A binder for this site on the DUF6968 domain-containing protein from Niastella had to cover greasy and charged surface at once. The target's Phe47, Leu68, Leu72, Leu76 and Trp81 offered nonpolar surface, bordered by a polar stretch at Asn49 to Asp52 and by charged side chains such as Glu34, Glu78 and Lys79. All structures and binding effects described here were predicted by computation, and none was measured.

Target sequence: MRTYIAERTLYLKNADEEVKEVNLGIGQPYYREEGNWACPIQLIGLFENLSDVPGEDSFQALMLAQNLARTLLNALVEKGWSVYCFEDKEVDVDTLFKVGI

Starting minibinder, 70 residues: QTERERRLRLAREYADSSVSNLAQALRFLRKEGKSVRPPSALTRALREIYVAARESGNPEAAEEIRALLQ

Here is the predicted structure of the unmutated complex.
Amino acid sequence: MRTYIAERTLYLKNADEEVKEVNLGIGQPYYREEGNWACPIQLIGLFENLSDVPGEDSFQALMLAQNLARTLLNALVEKGWSVYCFEDKEVDVDTLFKVGI
Amino acid sequence: QTERERRLRLAREYADSSVSNLAQALRFLRKEGKSVRPPSALTRALREIYVAARESGNPEAAEEIRALLQ
Repeated sequence: MRTYIAERTLYLKNADEEVKEVNLGIGQPYYREEGNWACPIQLIGLFENLSDVPGEDSFQALMLAQNLARTLLNALVEKGWSVYCFEDKEVDVDTLFKVGI
Repeated sequence: QTERERRLRLAREYADSSVSNLAQALRFLRKEGKSVRPPSALTRALREIYVAARESGNPEAAEEIRALLQ
């Protein structure tokens, strides 16, 4: 089990009304011995082993990892999937990645 | 020189990581769905990575992207 610095549970529903529980997790960016950074990202329940996302520094790696998750979720929505929070509320994927406190 | 080598290595690593991650999404959608066409979100990302892979001398990633887009 990987330790992540942030995570949340989502519920994804396909066109056949089948629901998948998906854990979105973002790991701590880390320095690679070759001089770049990488950030772990997971969408457990959809994809088993997403590759860590490389970046020039820890900030870029983190931002690119979040963008990967957003891109993948938007791709499913384009194909008829819906994304829900734990309650019965469907959410827009791009809003999910914005801070709207 | 060393900075240029680092940038090229990063570009190749990013292309390889992106191809791996986006291919997982395509395989999932093909298994779950009736359509083999990539969603526009993936097509846009793959086209950008295709150009970068060609420019950074990563023809294997470029060819894999072409195959994924069929």

The binder's first helix ran across the site, and the following loop and the start of its second helix met the target's Ala75, Glu78 and Lys79. Each candidate was built on, and compared with, the parent sequence, meaning the best design up to that point. All replacements were in the binder.

R7Q+R9K+L22N+L29T ranked far worse and gave no reliable pose. In the parent, binder Arg9 had hydrogen-bonded to the backbone of target Glu34, and binder Leu29 had rested against target Leu76 and Lys79. A shorter, more polar threonine may have covered that patch poorly, although no replacement could be blamed individually.

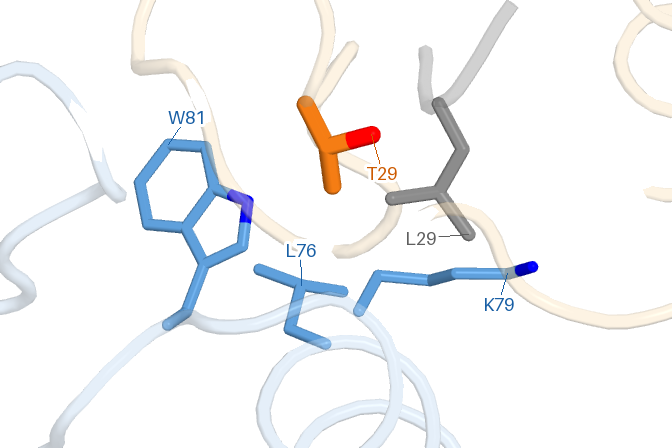
L29T with the candidate superposed on the parent's pose, showing the old side chain in gray, the new in orange, and target Leu76, Lys79 and Trp81 in blue. Here and below, any dashes link polar atoms that lie close in one sampled model; the text follows the consensus of the predictions, so the two can differ.

N21Q+P39N also ranked far worse, with no dependable placement. Binder Asn21 had nestled among target Leu50, Ser51 and Leu68 and hydrogen-bonded to the Ser51 backbone, a fit that glutamine's extra methylene could have spoiled. The loop's Pro39, which had lain against target Ala75, Glu78 and Lys79, was removed at the same time.

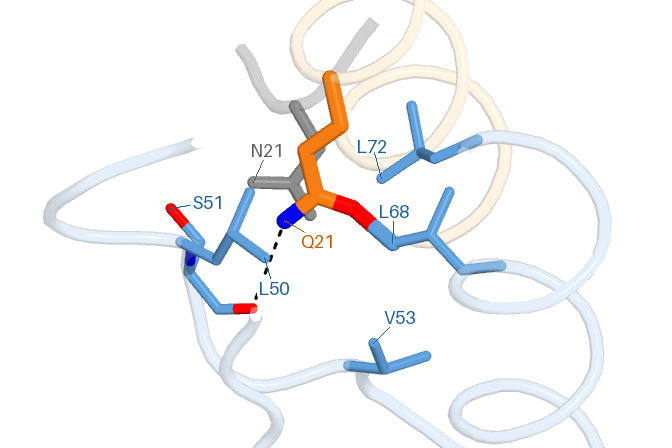
N21Q beside target Leu50, Ser51, Val53, Leu68 and Leu72.

With R9M+Y14N+N21S+Q24A, the candidate ranked far worse and its binding mode was unresolved. It removed the binder's Tyr14 ring from target Val53, Pro54 and Leu64, along with the side chains that had bonded to the target backbone at Glu34, Ser51 and Asn49. Any of these losses could have mattered.

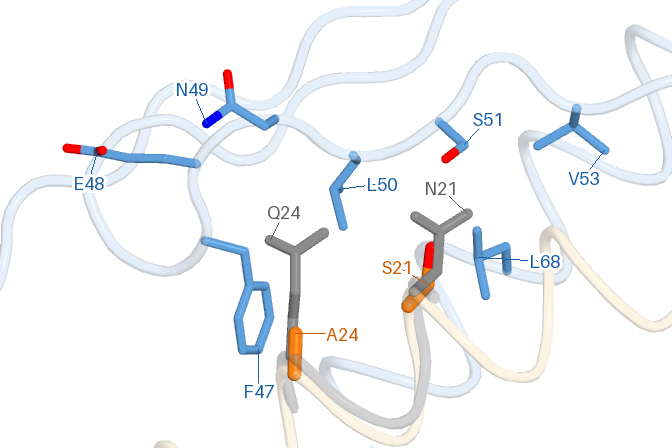
N21S and Q24A near target Phe47 to Ser51, Val53 and Leu68.

E3R+Q24E ranked about level with the parent and was not kept. Binder position 3 made no lasting contact in either form. At position 24, glutamate gave up the hydrogen bond to the backbone of target Asn49 but formed one to that of Glu48 and lay against Phe47, apparently an even exchange.

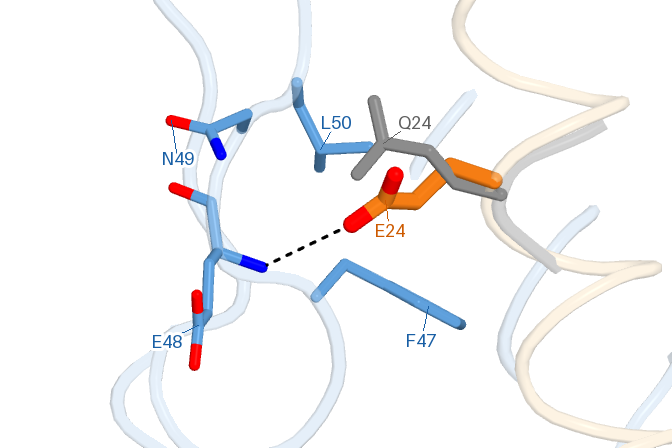
Q24E beside target Phe47, Glu48, Asn49 and Leu50.

E13A+S40D ranked better and became the parent sequence. Binder Glu13 had formed a salt bridge with target Arg32 and a hydrogen bond with Asn36, but had also sat near the like-charged Glu34. Alanine kept only the contact with target Pro54. Binder Asp40 retained the backbone hydrogen bond to target Glu78, while losing serine's side-chain bond and bringing two acids together. Relief of repulsion at position 13 was a plausible source of the gain, but the pair was not separated.

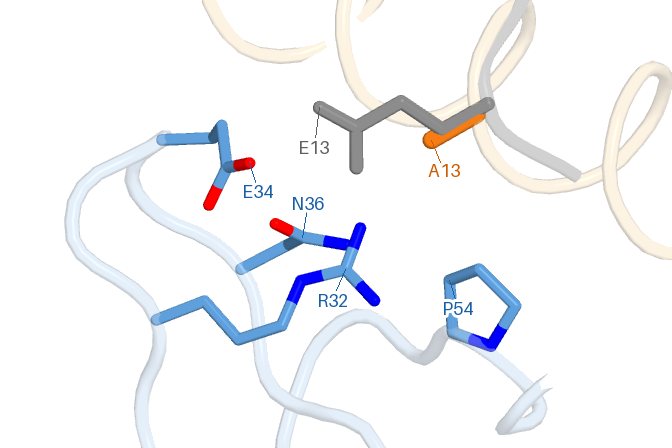
E13A among target Arg32, Glu34, Asn36 and Pro54.

For S17A+R37E+P38I+E55A the ranking was essentially unchanged, and the parent stood. Binder Ala17 still met target Pro54 without serine's hydrogen bond to the Asp52 backbone, suggesting that this bond was dispensable. Binder residue 37 held target Lys79 through its backbone, which survived the charge reversal, while positions 38 and 55 had little or no contact.

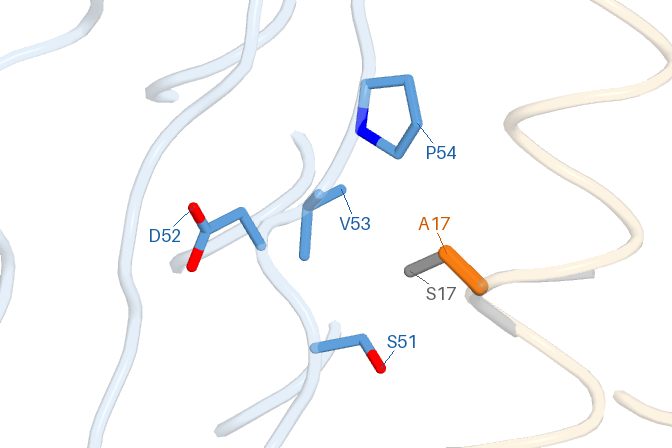
S17A beside target Ser51, Asp52, Val53 and Pro54.

L10R+N21Q+A41T+L42F ranked far worse, and no trustworthy complex emerged. Besides lengthening binder Asn21, it put a charge where Leu10 had covered target Asn36 and Pro54 to Glu56, and enlarged two binder residues adjoining target Ala75. Crowding at several points was possible.

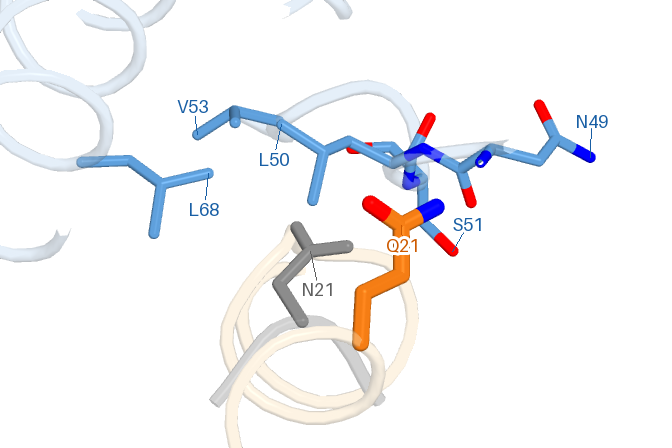
N21Q with the candidate superposed on the parent's pose, near target Asn49, Leu50, Ser51, Val53 and Leu68.

S20Y+Q24N ranked worse. Binder Tyr20 leaned on target Ser51 where serine had hydrogen-bonded to it, and the shorter Asn24 only grazed target Asn49, losing the bond to its backbone. Giving up both polar links along this edge may have caused the decline.

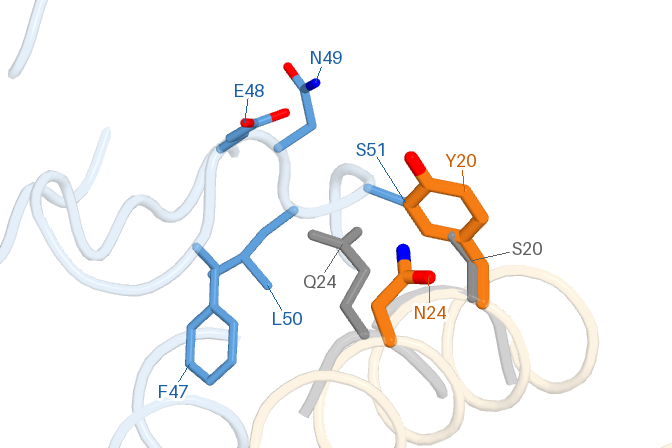
Q24N and S20Y along target Phe47 to Ser51.

The candidate A13V+L22M+E32F+D40W ranked far worse. Binder Val13 still met target Pro54, Met22 remained marginal, Phe32 settled against target Trp81, and Trp40 kept the backbone bond to target Glu78. The loop did lose its bond from residue 37 to target Lys79, and binder Ala41 left target Ala75, but the contacts did not clearly explain so large a drop.

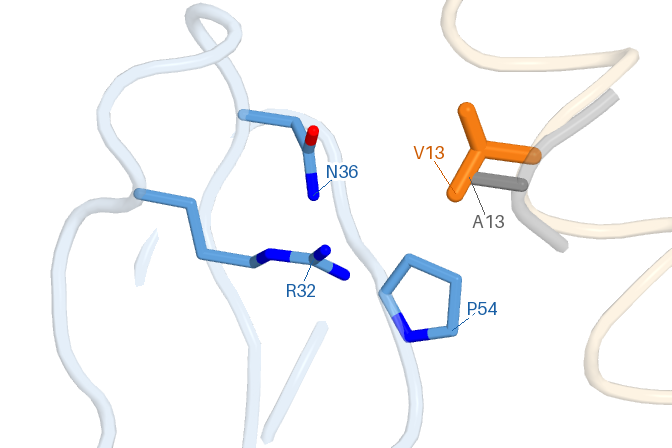
A13V near target Arg32, Asn36 and Pro54.

Q24N+A25F ranked worse than the parent. Binder Ala25 had touched only target Phe47, whereas phenylalanine also reached Leu72 and Leu76. However, binder Leu29 lost target Leu76 and Lys79, and binder Phe28 lost Trp81, as though the new ring had pushed its neighbours off the surface. Asn24 again lacked the bond to target Asn49.

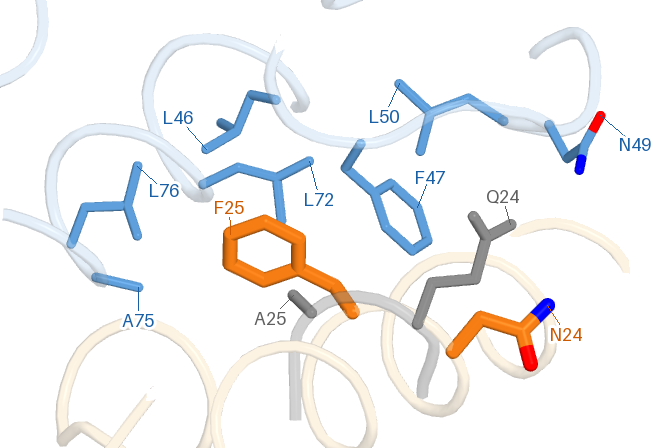
A25F and Q24N near target Leu46, Phe47, Asn49, Leu50, Leu72, Ala75 and Leu76.

A25F+S35D likewise ranked worse. Salt bridges formed from binder Asp35 to target Lys79 and from binder Glu32 to target Lys20, and Phe25 spread over target Phe47, Leu72, Ala75 and Leu76. Yet binder Leu29 again left target Leu76, and Ala41 left Ala75. The ring appeared to compete for surface that was already well covered.

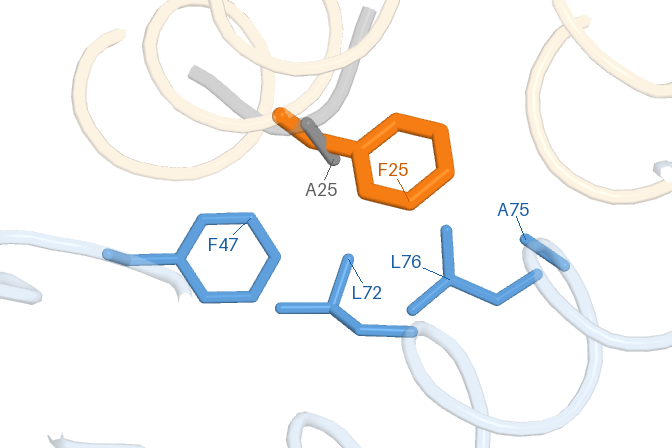
A25F against target Phe47, Leu72, Ala75 and Leu76.

S20Y+R37E ranked about the same and was not adopted. Binder Tyr20 again traded a hydrogen bond for nonpolar contact with target Ser51, and Glu37 kept the backbone bond to target Lys79. This tolerance suggested that Q24N, alone or in combination, had been the liability in S20Y+Q24N.

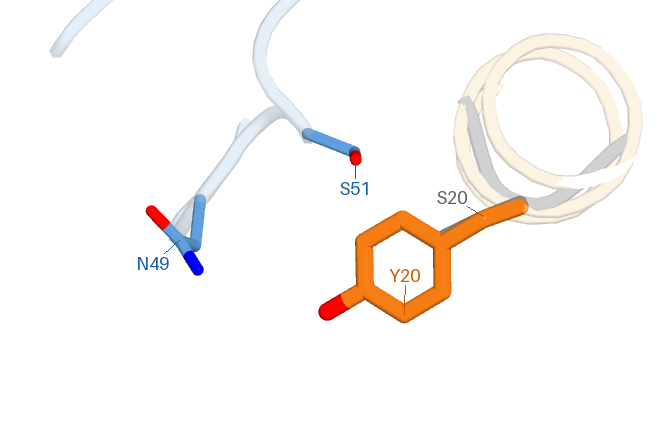
S20Y beside target Asn49 and Ser51.

A13R+F28I ranked far worse. Binder Phe28 had spanned target Lys20, Leu46, Phe47 and Trp81, and isoleucine reached only Phe47. Binder Arg13 met target Glu34 and bonded to Asn36 but no longer touched Pro54, and binder Ser20 lost its bond to target Ser51. The missing aromatic surface was a likely cause, although arginine could have contributed.

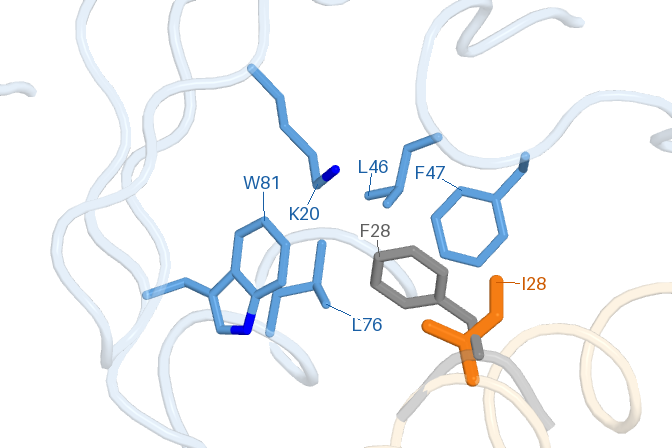
F28I among target Lys20, Leu46, Phe47, Leu76 and Trp81.

After A13G+S17L+N21D+L29R, the design ranked far worse and could not be placed with confidence. Charges replaced binder Asn21, next to target Leu50 and Leu68, and binder Leu29, next to target Leu76, and burying either would be expected to be costly. Glycine could also have weakened the binder's helix, and Leu17 could have crowded target Pro54.

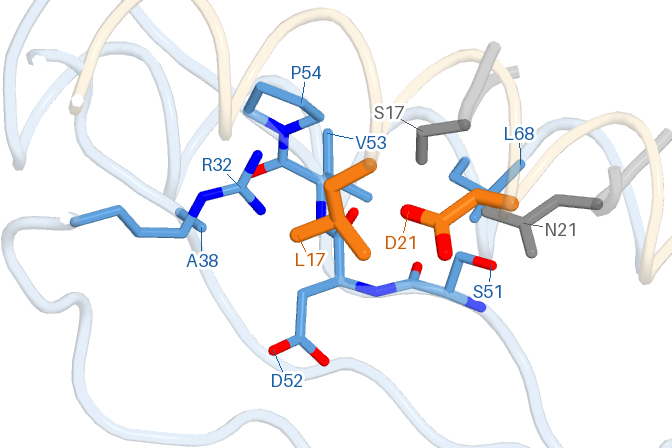
N21D and S17L with the candidate superposed on the parent's pose, near target Arg32, Ala38, Ser51 to Pro54 and Leu68.

A13I+S17Y+N21T+A25M ranked far worse too, leaving the pose uncertain. Small binder residues facing target Pro54 and Phe47 all grew, and threonine removed the amide that had bonded to target Ser51. The helix may have been unable to approach closely enough.

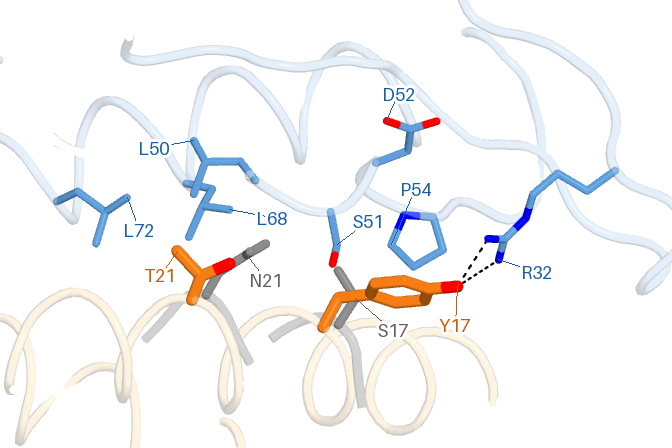
N21T and S17Y near target Arg32, Leu50, Ser51, Asp52, Pro54, Leu68 and Leu72.

V19I+S35D+R37E+P39E ranked better and was carried forward as the parent sequence. The binder's loop rearranged: Glu39 left the surface that proline had occupied, and the backbone bond to target Lys79 passed from residue 37 to Asp35. Binder Lys34 now lay against target Lys79 and Trp81, Leu29 also reached Trp81, and Asp40 formed a salt bridge with Lys79. These gains seemingly outweighed the loss of contact with target Ala75 and of Asp40's backbone bond to target Glu78. The more acidic loop may also have suited the lysine. Binder Ile19 stayed out of the interface.

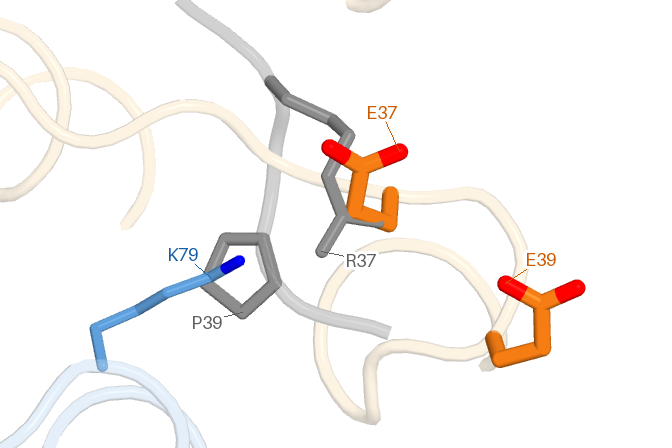
P39E and R37E near target Lys79, with the parent superposed on the candidate's pose.

Against this parent, A25F+E39P ranked far worse. Binder Pro39 returned to target Ala75, Glu78 and Lys79, and Phe25 again extended to target Leu72, Ala75 and Leu76. Binder Leu29 lost target Leu76 and Trp81, and Lys34 lost Lys79, so the likely crowding by the ring coincided with a partial reversal of the loop's rearrangement.

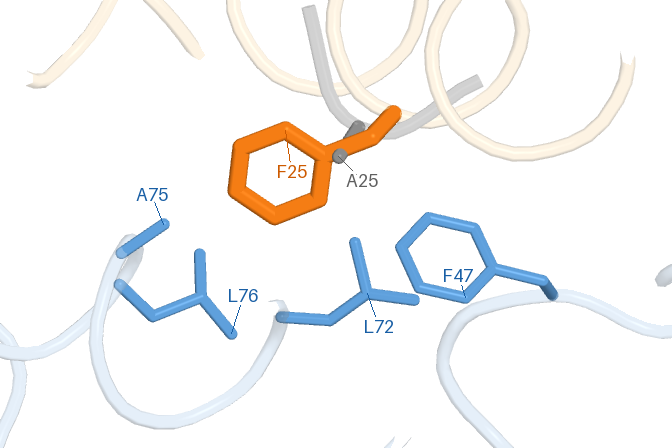
A25F beside target Phe47, Leu72, Ala75 and Leu76.

E39P+L68I ranked worse. Binder position 68, in the third helix, lay away from the target, which made proline the likelier cause. Pro39 regained its old contacts and binder Asp35 formed a salt bridge with target Lys79, but binder Leu29 and Lys34 both left target Trp81, and Lys34 also left Lys79. Proline's rigid backbone probably held the loop in a less favorable shape.

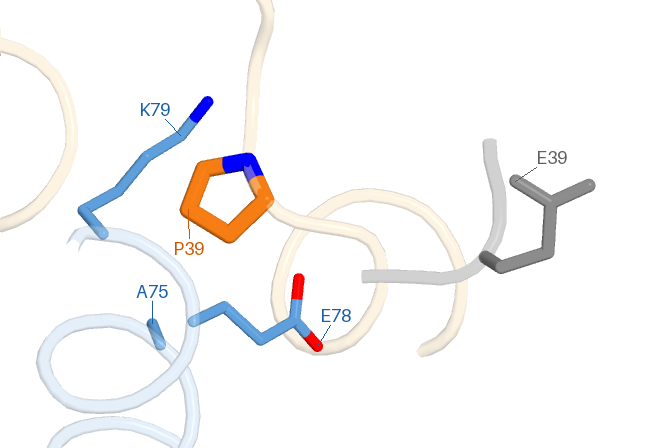
E39P near target Ala75, Glu78 and Lys79, with the parent superposed on the candidate's pose.

A25F+R27D+K34G+D40P ranked far worse. In the binder, Gly34 gave up the contacts with target Lys79 and Trp81, Pro40 could not keep the salt bridge to Lys79, and Asp35 lost its backbone bond to the same residue. Phe25 once more took up target Leu76 while Leu29 lost it. Binder position 27 remained outside the interface.

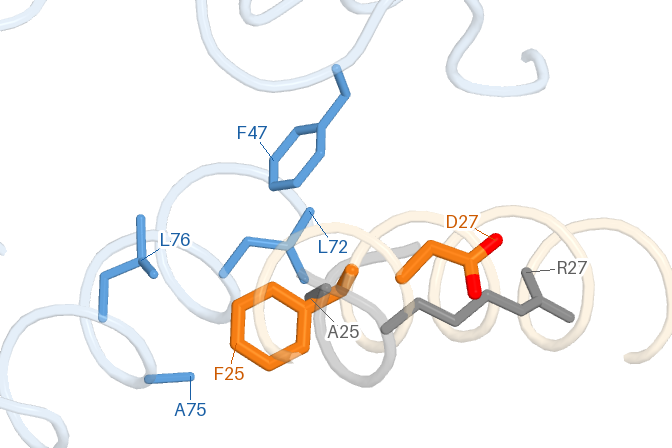
A25F and R27D with target Phe47, Leu72, Ala75 and Leu76.

The best design therefore carried E13A+V19I+S35D+R37E+P39E+S40D. It ranked far better than the starting sequence, and its interface was predicted with confidence.

Final sequence: QTERERRLRLARAYADSSISNLAQALRFLRKEGKDVEPEDALTRALREIYVAARESGNPEAAEEIRALLQ

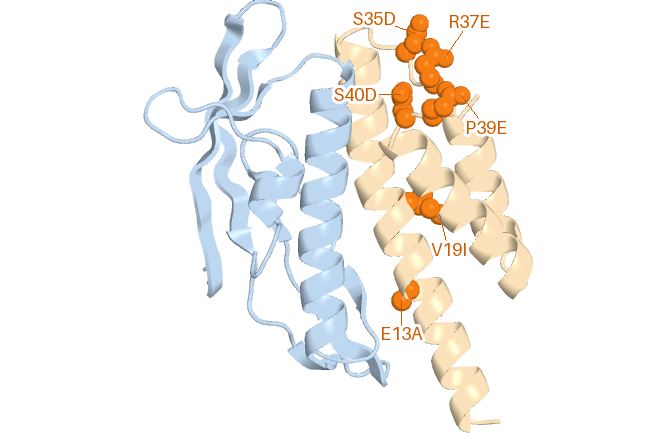
The final complex, with the target in pale blue, the binder in pale orange and the side chains that differ from the start as orange spheres.

The predictions favored a binder whose first helix placed Leu10 and Tyr14 over the target region around Val53 and Pro54, with a broad aromatic at 28 and leucine at 29 covering the target's Phe47, Leu76 and Trp81 patch. They favored asparagine at binder position 21, bonded to the target's Ser51 backbone, since every candidate that changed it lost a reliable pose. Alanine suited binder positions 13 and 25, and position 24 fared best with glutamine or glutamate, long enough to reach the target backbone. Alanine at 17 and tyrosine at 20 were tolerated. Around target Lys79 and Trp81, the preferred binder loop was acidic and retained Lys34. The features to avoid were phenylalanine at 25, which repeatedly added contacts as Leu29 lost them, a smaller side chain at 28, and a return to proline at 39. Because replacements were always tested in groups, these preferences remained inferences about predicted binding.